The target is a phospholipase from Nonomuraea aridisoli.

Target sequence: MTACAPSTAAVASVASAVVESGHPSVAAVSSVRVVTMEQKLAALAVLTQPTTAGATTWRAAWERRASLTEFGFDWSSDLCSGAMDMPLTFDFRMPCRRHDFGYRNYRSVGRFAEHKARVDNAFLFDMRTVCARVKGVREATCRGIAWSYYQAVRRFGSLARNQDTARVPGV

Starting nanobody, numbered sequentially rather than by an antibody scheme: QVQLVETGGGLVQPGGSLRLSCTASGFSVSDYAMTWYRQAPGKQRELVAVINPTNDSTNYTDSVRGRFTISRDNTKNMVYLQMNSLKPEDTAVYYCNVVFSGSWGQGTQVTVSS

Modelled complex:
Amino acid sequence: MTACAPSTAAVASVASAVVESGHPSVAAVSSVRVVTMEQKLAALAVLTQPTTAGATTWRAAWERRASLTEFGFDWSSDLCSGAMDMPLTFDFRMPCRRHDFGYRNYRSVGRFAEHKARVDNAFLFDMRTVCARVKGVREATCRGIAWSYYQAVRRFGSLARNQDTARVPGV
Amino acid sequence: QVQLVETGGGLVQPGGSLRLSCTASGFSVSDYAMTWYRQAPGKQRELVAVINPTNDSTNYTDSVRGRFTISRDNTKNMVYLQMNSLKPEDTAVYYCNVVFSGSWGQGTQVTVSS
Repeated sequence: MTACAPSTAAVASVASAVVESGHPSVAAVSSVRVVTMEQKLAALAVLTQPTTAGATTWRAAWERRASLTEFGFDWSSDLCSGAMDMPLTFDFRMPCRRHDFGYRNYRSVGRFAEHKARVDNAFLFDMRTVCARVKGVREATCRGIAWSYYQAVRRFGSLARNQDTARVPGV
Repeated sequence: QVQLVETGGGLVQPGGSLRLSCTASGFSVSDYAMTWYRQAPGKQRELVAVINPTNDSTNYTDSVRGRFTISRDNTKNMVYLQMNSLKPEDTAVYYCNVVFSGSWGQGTQVTVSS
């Protein structure tokens, strides 16, 4: 699964938090835990798997992100950059959100190069899940676009972001 | 090694037209979604248009839809942006890129002014 074995406590904490309603249990809220880096890395490993369980766990965590604060995750996303969010009405917004999550949080903990490939594989998995709900010949078109997005992040995906918003010299 | 070189920018009056060109090397434009972005002074870079390899399907940001057309020539390994009915708010540096790439060329300046 990963080169680094996740802490059992951190994995259980993520699973418990995302299974419950919109908040941690009353006991968990009244004794909010500050997690170690090892616990955060274990949670990241669970949330970035190219599997149904990984995607489902991540989605539940994302929906409760305002109250899931013990890990200090960056939940920000620029989706697929607007016009690429819903190519031919195929909705890749959540796949792009989880991909951004993997990139940004592994960057934040200094482990991006080590986990990039798995995060990109999870992106393909998520887009293919969207495409599997599409009927007929449109499914093949959906999978073709998904493949082109995956190949692009594999070859060109990086930590470089719109941090290049420095002013263009005036005209 | 990967390079993208944008050309065709210039000064044009409102209502005018320009055609931007992007020459790619180090990869085939037929394999990836190709994009045009623009960056106006003091603003973040924004996506303008995308062309997908699957059936050459395209999409545009709302402010340019119906006025701009993205296309590509796979044999020349080039991507184009035809810009018609230009407005002062189209003034920006225009960049060609592969989707999801964070590496940018020099871009080409488009200035729409009376």

All structures and outcomes here come from a structural model, so they are plausible predictions that no experiment has checked.

Problem: What do Asp31Ser and Tyr32Leu in the binder's CDR1 do to the starting design, the first parent?

Solution: The variant comes out far behind in the prediction, with no reliable pose. Asp31 only grazes target Ser148, but Tyr32 lies against target Gln151, Ala152 and Phe156 and hydrogen-bonds to Arg155. Leucine has neither ring nor hydroxyl, making it the likelier cause.

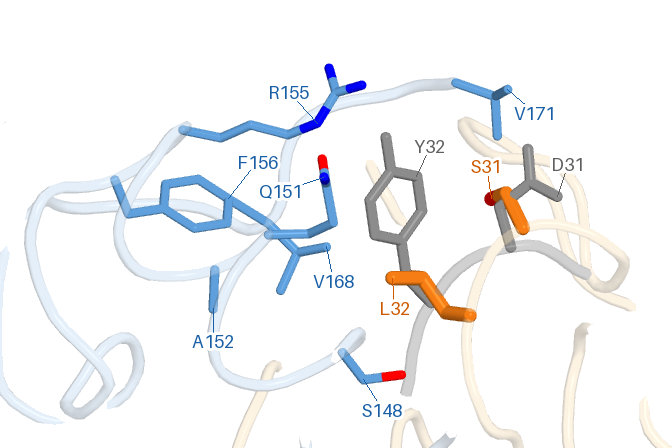
Tyr32Leu and Asp31Ser near target Ser148, Arg155 and Phe156, with old side chains gray, new ones orange and target residues blue. The close-ups each come from a single predicted structure, whose polar contacts are dashed; the text goes by what most predictions agree on, which may be fewer bonds.

Problem: How do Phe27His and Asp31Ser in CDR1 fare with Val98Lys in CDR3?

Solution: They are predicted to diminish binding sharply. Binder Phe27 and Val98 both rest on target Phe156 in the parent, whereas the variant cannot be placed confidently. Polar and charged replacements probably suit that aromatic surface poorly.

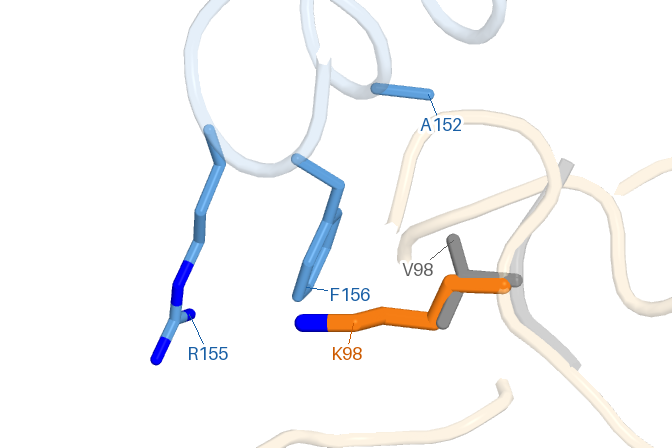
Val98Lys overlaid on the parent's pose, near target Ala152, Arg155 and Phe156.

Problem: What follows from Gly26Arg in CDR1 and Gly102Thr in CDR3?

Solution: The predicted effect is strongly negative, and the pose becomes uncertain. The binder's Gly26 backbone hydrogen-bonds to target Arg155, which an incoming arginine might repel. Gly102 merely brushes target Phe156, Ala160 and Asp164, but either glycine may allow a backbone bend that other residues resist.

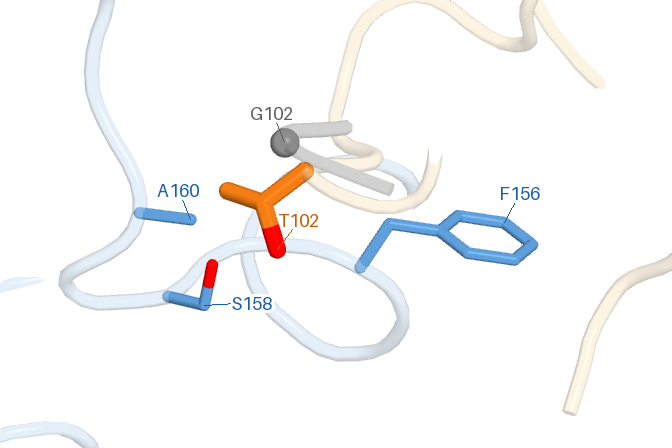
Gly102Thr overlaid on the parent's pose, near target Phe156, Ser158 and Ala160.

Problem: What happens with Val99Ala and Phe100Gly in CDR3?

Solution: This pair falls far behind in the prediction, without a dependable pose. Binder Val99 touches target Met84, while Phe100 nestles among target Cys80, Met84, Phe123, Tyr149 and Val153. Glycine would leave that hydrophobic pocket empty, which could explain the loss.

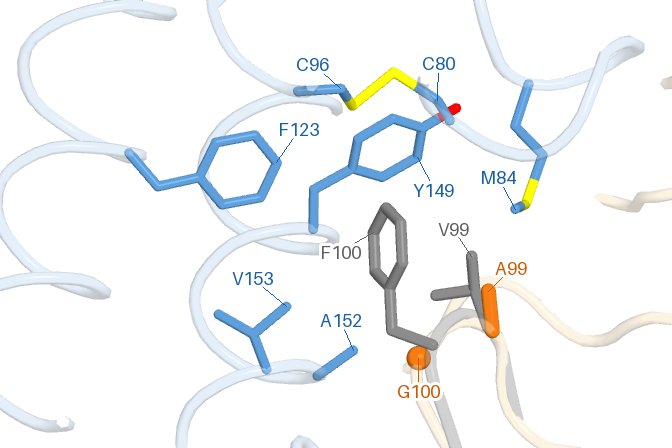
Phe100Gly and Val99Ala overlaid on the parent's pose, near target Met84, Phe123 and Tyr149.

Problem: How does the design respond to Ser57His and Asn59Gly in CDR2?

Solution: Predicted binding is greatly diminished, and no clear pose emerges. In the parent, Ser57 meets target Leu88, and Asn59 lies against target Ala83 and hydrogen-bonds to its backbone. Removing the amide, or adding a bulky ring nearby, may loosen the hold on this target loop.

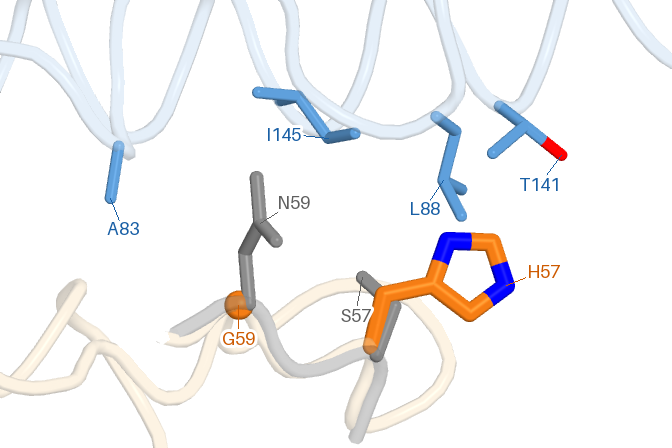
Asn59Gly and Ser57His overlaid on the parent's pose, near target Ala83 and Leu88.

Problem: What about exchanging rings, with Tyr32His in CDR1 and Phe100Trp in CDR3?

Solution: The predicted effect is heavily negative, leaving the binder's placement unresolved. Histidine may fall short of the bond that Tyr32 makes to target Arg155, and tryptophan may overfill the pocket by target Phe123 and Tyr149. Aromatic character alone seems insufficient for at least one of these positions.

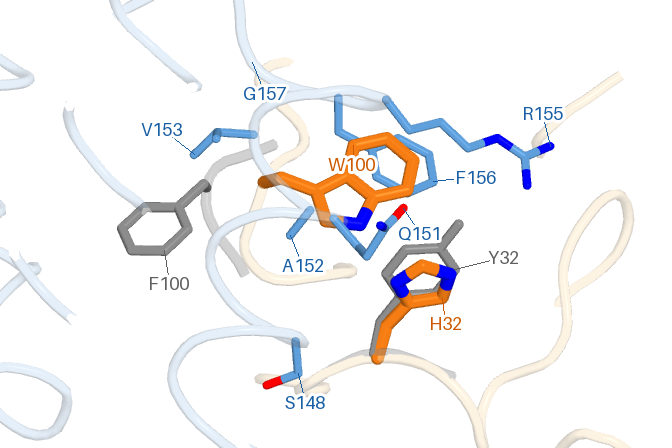
Phe100Trp and Tyr32His overlaid on the parent's pose, near target Val153, Arg155 and Phe156.

Problem: Where do Asp31Ser and Tyr32Lys in CDR1 leave the design?

Solution: They leave it far behind in the prediction, lacking a trustworthy pose. Lysine would trade a ring lying on the target helix for a positive charge near target Arg155. Asp31Ser never appears alone, so its share of the harm is unknown.

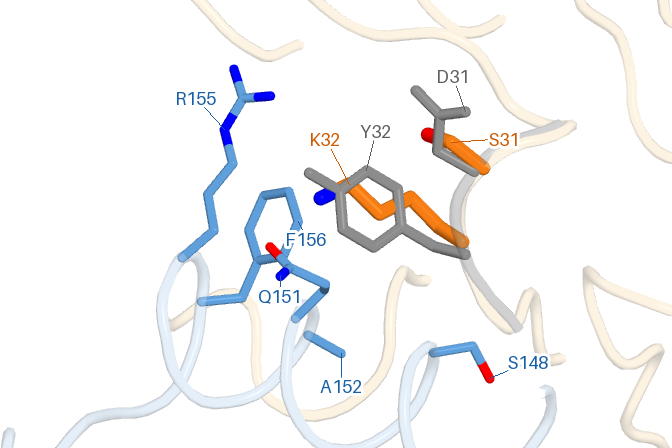
Tyr32Lys and Asp31Ser overlaid on the parent's pose, near target Ser148, Arg155 and Phe156.

Problem: What is the effect of Tyr32Phe in CDR1 with Asn55His in CDR2?

Solution: The predicted effect is negative, though milder than in the preceding trials, and the pose is again doubtful. Phenylalanine keeps the ring but lacks the hydroxyl available to bond with target Arg155, suggesting that both parts matter. Binder Asn55 scarcely reaches target Thr141, yet its replacement could also contribute.

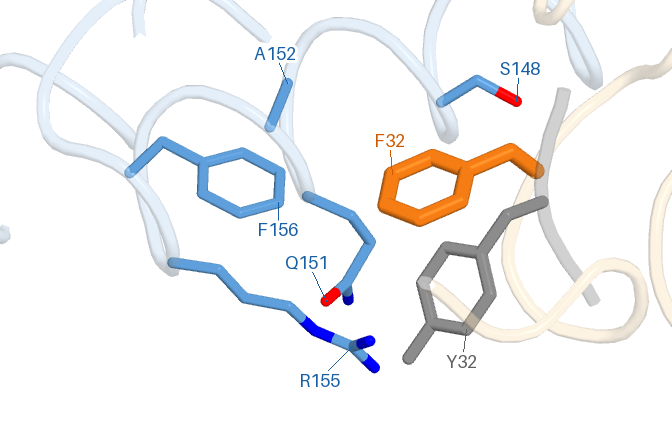
Tyr32Phe near target Gln151, Ala152, Arg155 and Phe156.

Problem: What comes of Ala33Pro in CDR1 and Val99Ala in CDR3?

Solution: The pair is predicted to boost binding, and this variant becomes the parent. Binder Ala33 has no stable contact, whereas Pro33 sits against target Ser148 and Tyr149. Position 99 moves from target Met84 to Ala83 as the pose shifts. Binder Thr35 and Phe100 gain hydrogen bonds to the backbones of target Gly82 and Ser81 respectively, though binder Leu47 leaves Ala83. Proline may fill a gap while alanine lets the target loop settle differently, but their contributions cannot be separated.

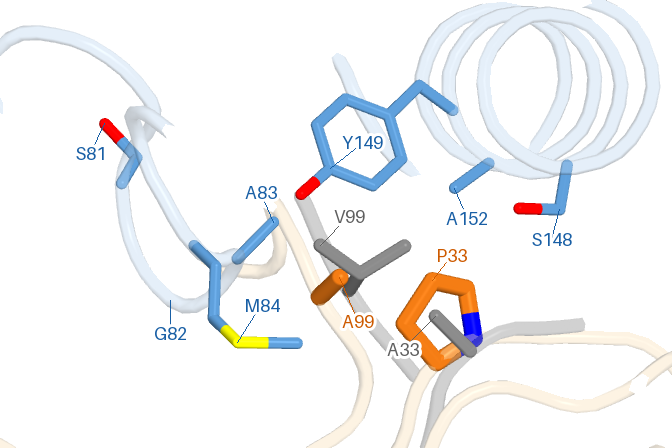
Val99Ala and Ala33Pro near target Ala83, Met84, Ser148 and Tyr149.

Problem: How do Phe27Tyr in CDR1 and Ser57Leu in CDR2 compare with this parent?

Solution: They come out far ahead in the prediction, and both are carried forward. Tyr27 keeps the contact with target Phe156, while Leu57 reaches target Met84 as well as Leu88, a good hydrophobic match. Binder Asn52 and Thr54 now touch target Ile145, and Asn52 hydrogen-bonds to target Ser148, although Phe100 loses its bond to target Ser81. The added contacts cluster in CDR2, which points to leucine without proving it responsible.

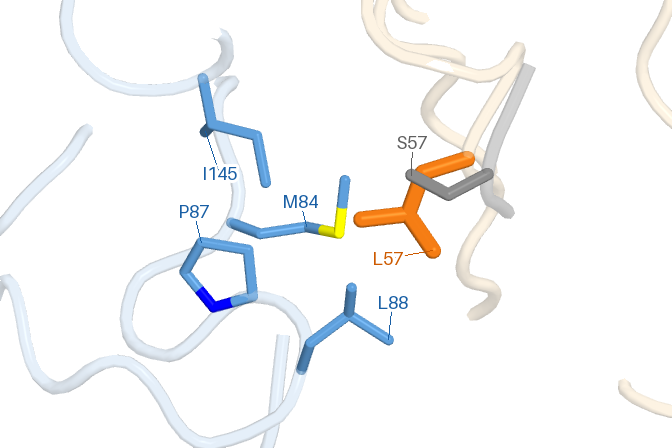
Ser57Leu near target Met84, Pro87, Leu88 and Ile145.

Problem: What do Tyr32Ser in CDR1 and Ala99Thr in CDR3 bring?

Solution: They bring a large predicted loss of binding and no convincing pose. Serine has a hydroxyl but is probably too short to reach target Arg155 or cover Phe156 as tyrosine does. Threonine also adds a polar branch where binder Ala99 meets target Ala83.

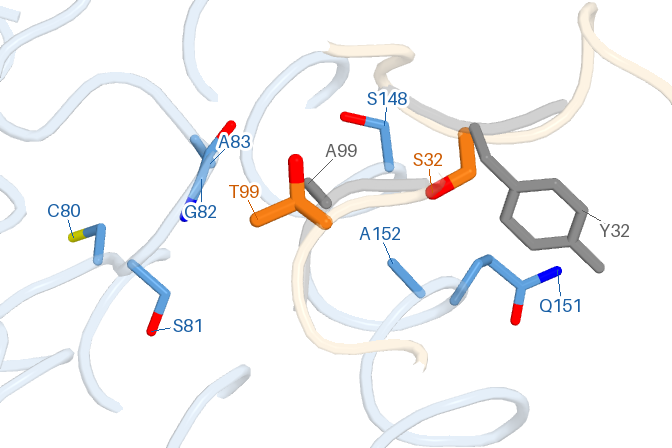
Tyr32Ser and Ala99Thr overlaid on the parent's pose, near target Ala83, Gln151 and Ala152.

Problem: What happens when Val50Glu in CDR2 accompanies the reversions Tyr27Phe and Leu57Ser?

Solution: The predicted effect is positive, and all three substitutions enter the parent. Binder Val50 simply touches target Met84, whereas Glu50 lies against Met84 and Tyr149 and hydrogen-bonds to the backbone of the former and to the latter. Phe27 stays on target Phe156, and Ser57 only skims target Leu88 and Ile145. The pose shifts, and binder Asn59 gains a bond to the Leu88 backbone, while binder Thr35 and Arg45 lose theirs to target Gly82 and Ala166.

Only Glu50 distinguishes this variant from the earlier Ala33Pro and Val99Ala design, so it earns the credit for the predicted gain over that design. Its carboxylate appears to link the target's loop and helix.

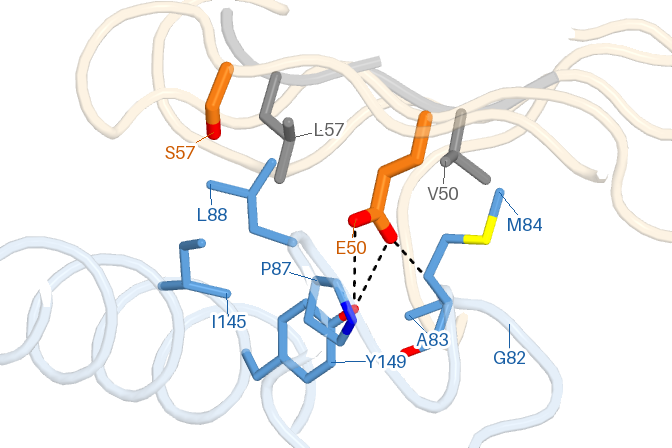
Val50Glu and Leu57Ser near target Met84, Leu88, Ile145 and Tyr149.

Problem: How does Tyr32Gln in CDR1 fare with Glu50Tyr and Asn59Asp in CDR2?

Solution: The trio lands far behind in the prediction, with no settled pose. Glutamine removes the ring from the target helix, tyrosine replaces the carboxylate linking target Met84 and Tyr149, and aspartate cannot donate a hydrogen bond to the target Leu88 backbone as asparagine can. Any of these could be responsible.

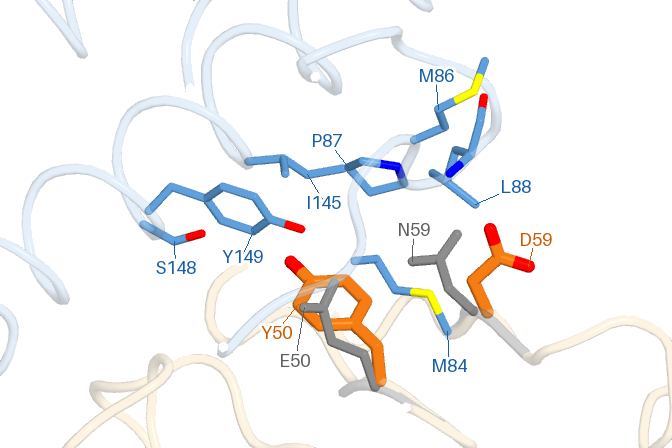
Glu50Tyr and Asn59Asp overlaid on the parent's pose, near target Met84, Leu88 and Tyr149.

Problem: What results from Pro33Leu in CDR1 and Ser101Lys in CDR3?

Solution: The substitutions are predicted to diminish binding severely. Leu33 keeps target Tyr149 but loses Ser148, while Lys101 leans on target Phe156, which serine only grazes. Binder Tyr32, Glu50 and Thr54 lose packing against target Ala152, Tyr149 and Thr141 respectively. Leucine may wedge the surfaces apart, though these modest changes do not fully explain so large a drop.

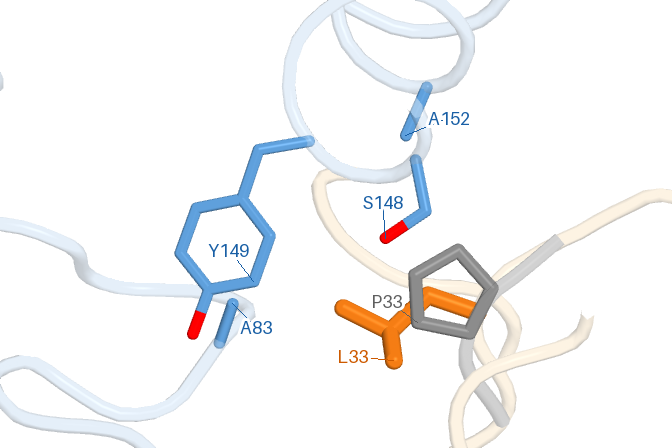
Pro33Leu near target Ala83, Ser148, Tyr149 and Ala152.

Problem: What follows from Tyr32Phe, Thr54Val and Phe100Gly, one in each CDR?

Solution: The predicted effect is strongly negative. Phe32 preserves the packing but drops the hydrogen bond to target Arg155. Val54 retains only target Gly144, losing Thr141, Ile145 and threonine's bonds to the helix backbone. Gly100 gives up the pocket around target Phe123, Tyr149 and Val153. The emptied pocket may cost most, but the missing hydroxyls cloud the attribution.

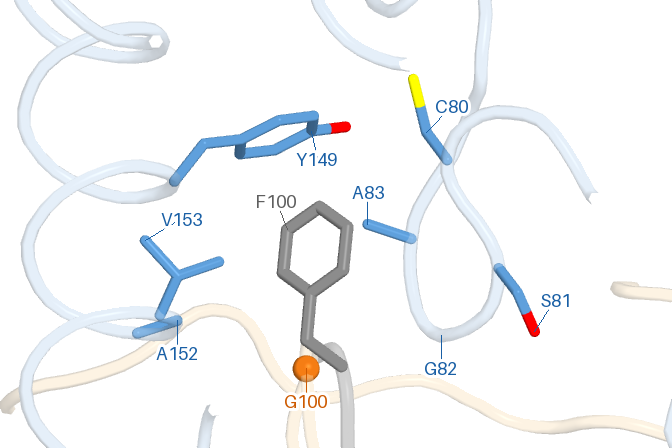
Phe100Gly near target Cys80, Ala83, Tyr149 and Val153.

Problem: How do Phe27Gln in CDR1 and Thr54Glu in CDR2 perform?

Solution: The variant comes out behind in the prediction. Gln27 still touches target Phe156 and adds a hydrogen bond to Arg155, but binder Gly26 and Tyr32 lose their bonds to that arginine, and binder Val2 leaves Phe156. Glu54 touches only target Gly144, without threonine's bonds to the backbone of Gly144 and Ile145. The new bond apparently fails to repay those lost.

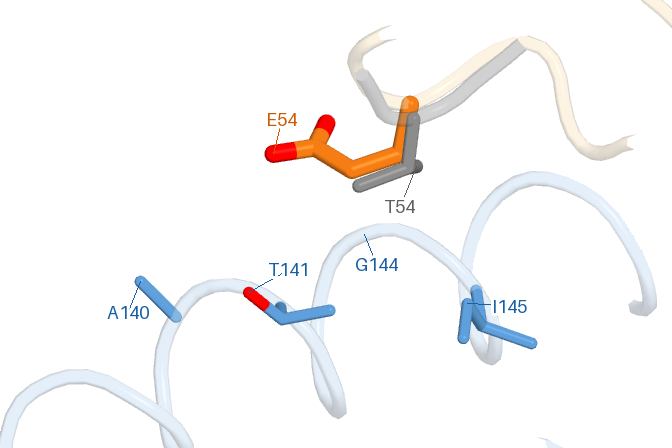
Thr54Glu near target Thr141, Gly144 and Ile145.

Problem: What do Val98Ser and Phe100Ile in CDR3 do?

Solution: Predicted binding drops steeply, and the model cannot place the binder with confidence. Serine offers target Phe156 less nonpolar surface than valine does. Isoleucine is hydrophobic, but its shorter, branched shape may fit poorly where the binder's ring meets target Phe123 and Tyr149.

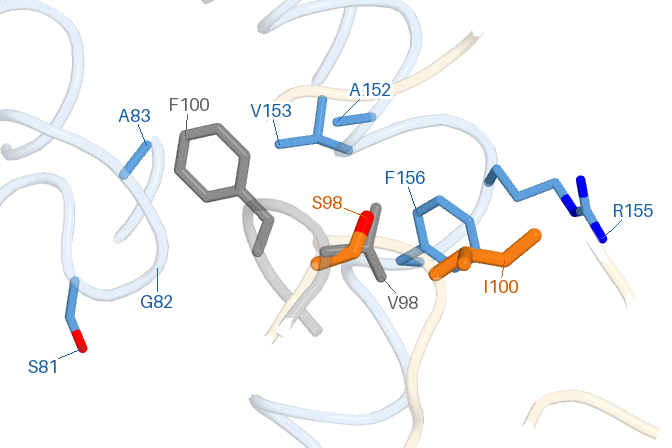
Phe100Ile and Val98Ser overlaid on the parent's pose, near target Ala83, Val153 and Phe156.

The best design carries Ala33Pro, Val50Glu and Val99Ala. It comes out far ahead of the start in the prediction, with a confidently modelled interface.

Final sequence: QVQLVETGGGLVQPGGSLRLSCTASGFSVSDYPMTWYRQAPGKQRELVAEINPTNDSTNYTDSVRGRFTISRDNTKNMVYLQMNSLKPEDTAVYYCNVAFSGSWGQGTQVTVSS

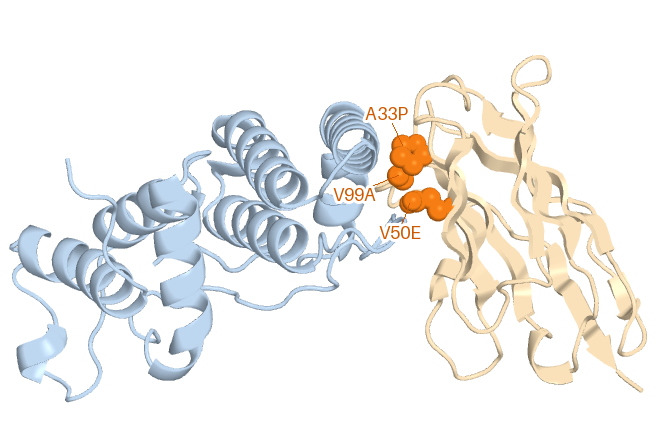
The final complex, with the target pale blue, the binder pale orange and side chains that differ from the start as orange spheres.

The predictions favor a binder that holds both the target helix running from Thr141 to Phe156 and the loop from Cys80 to Leu88. Binder Phe100 fills the hydrophobic pocket between them, and Glu50 links target Met84 and Tyr149 through hydrogen bonds. Binder Tyr32 supplies a ring for the helix and a hydroxyl for target Arg155, which the binder's Gly26 backbone also engages. Nonpolar binder residues Val2, Phe27 and Val98 surround target Phe156.

Compact Pro33 and Ala99 are favored as a pair, along with short hydrogen-bonding side chains at binder positions 52, 54 and 59. Phenylalanine or tyrosine at binder position 27, and serine or leucine at 57, all appear in improved designs.

The predictions argue against replacing binder Tyr32 or Phe100, even with similar residues, against removing the hydroxyl of Thr54, and against placing positive charges near target Arg155 and Phe156. These cautions rest on combined substitutions, so they are firmest at positions 32 and 100, where many different replacements all accompany a predicted loss.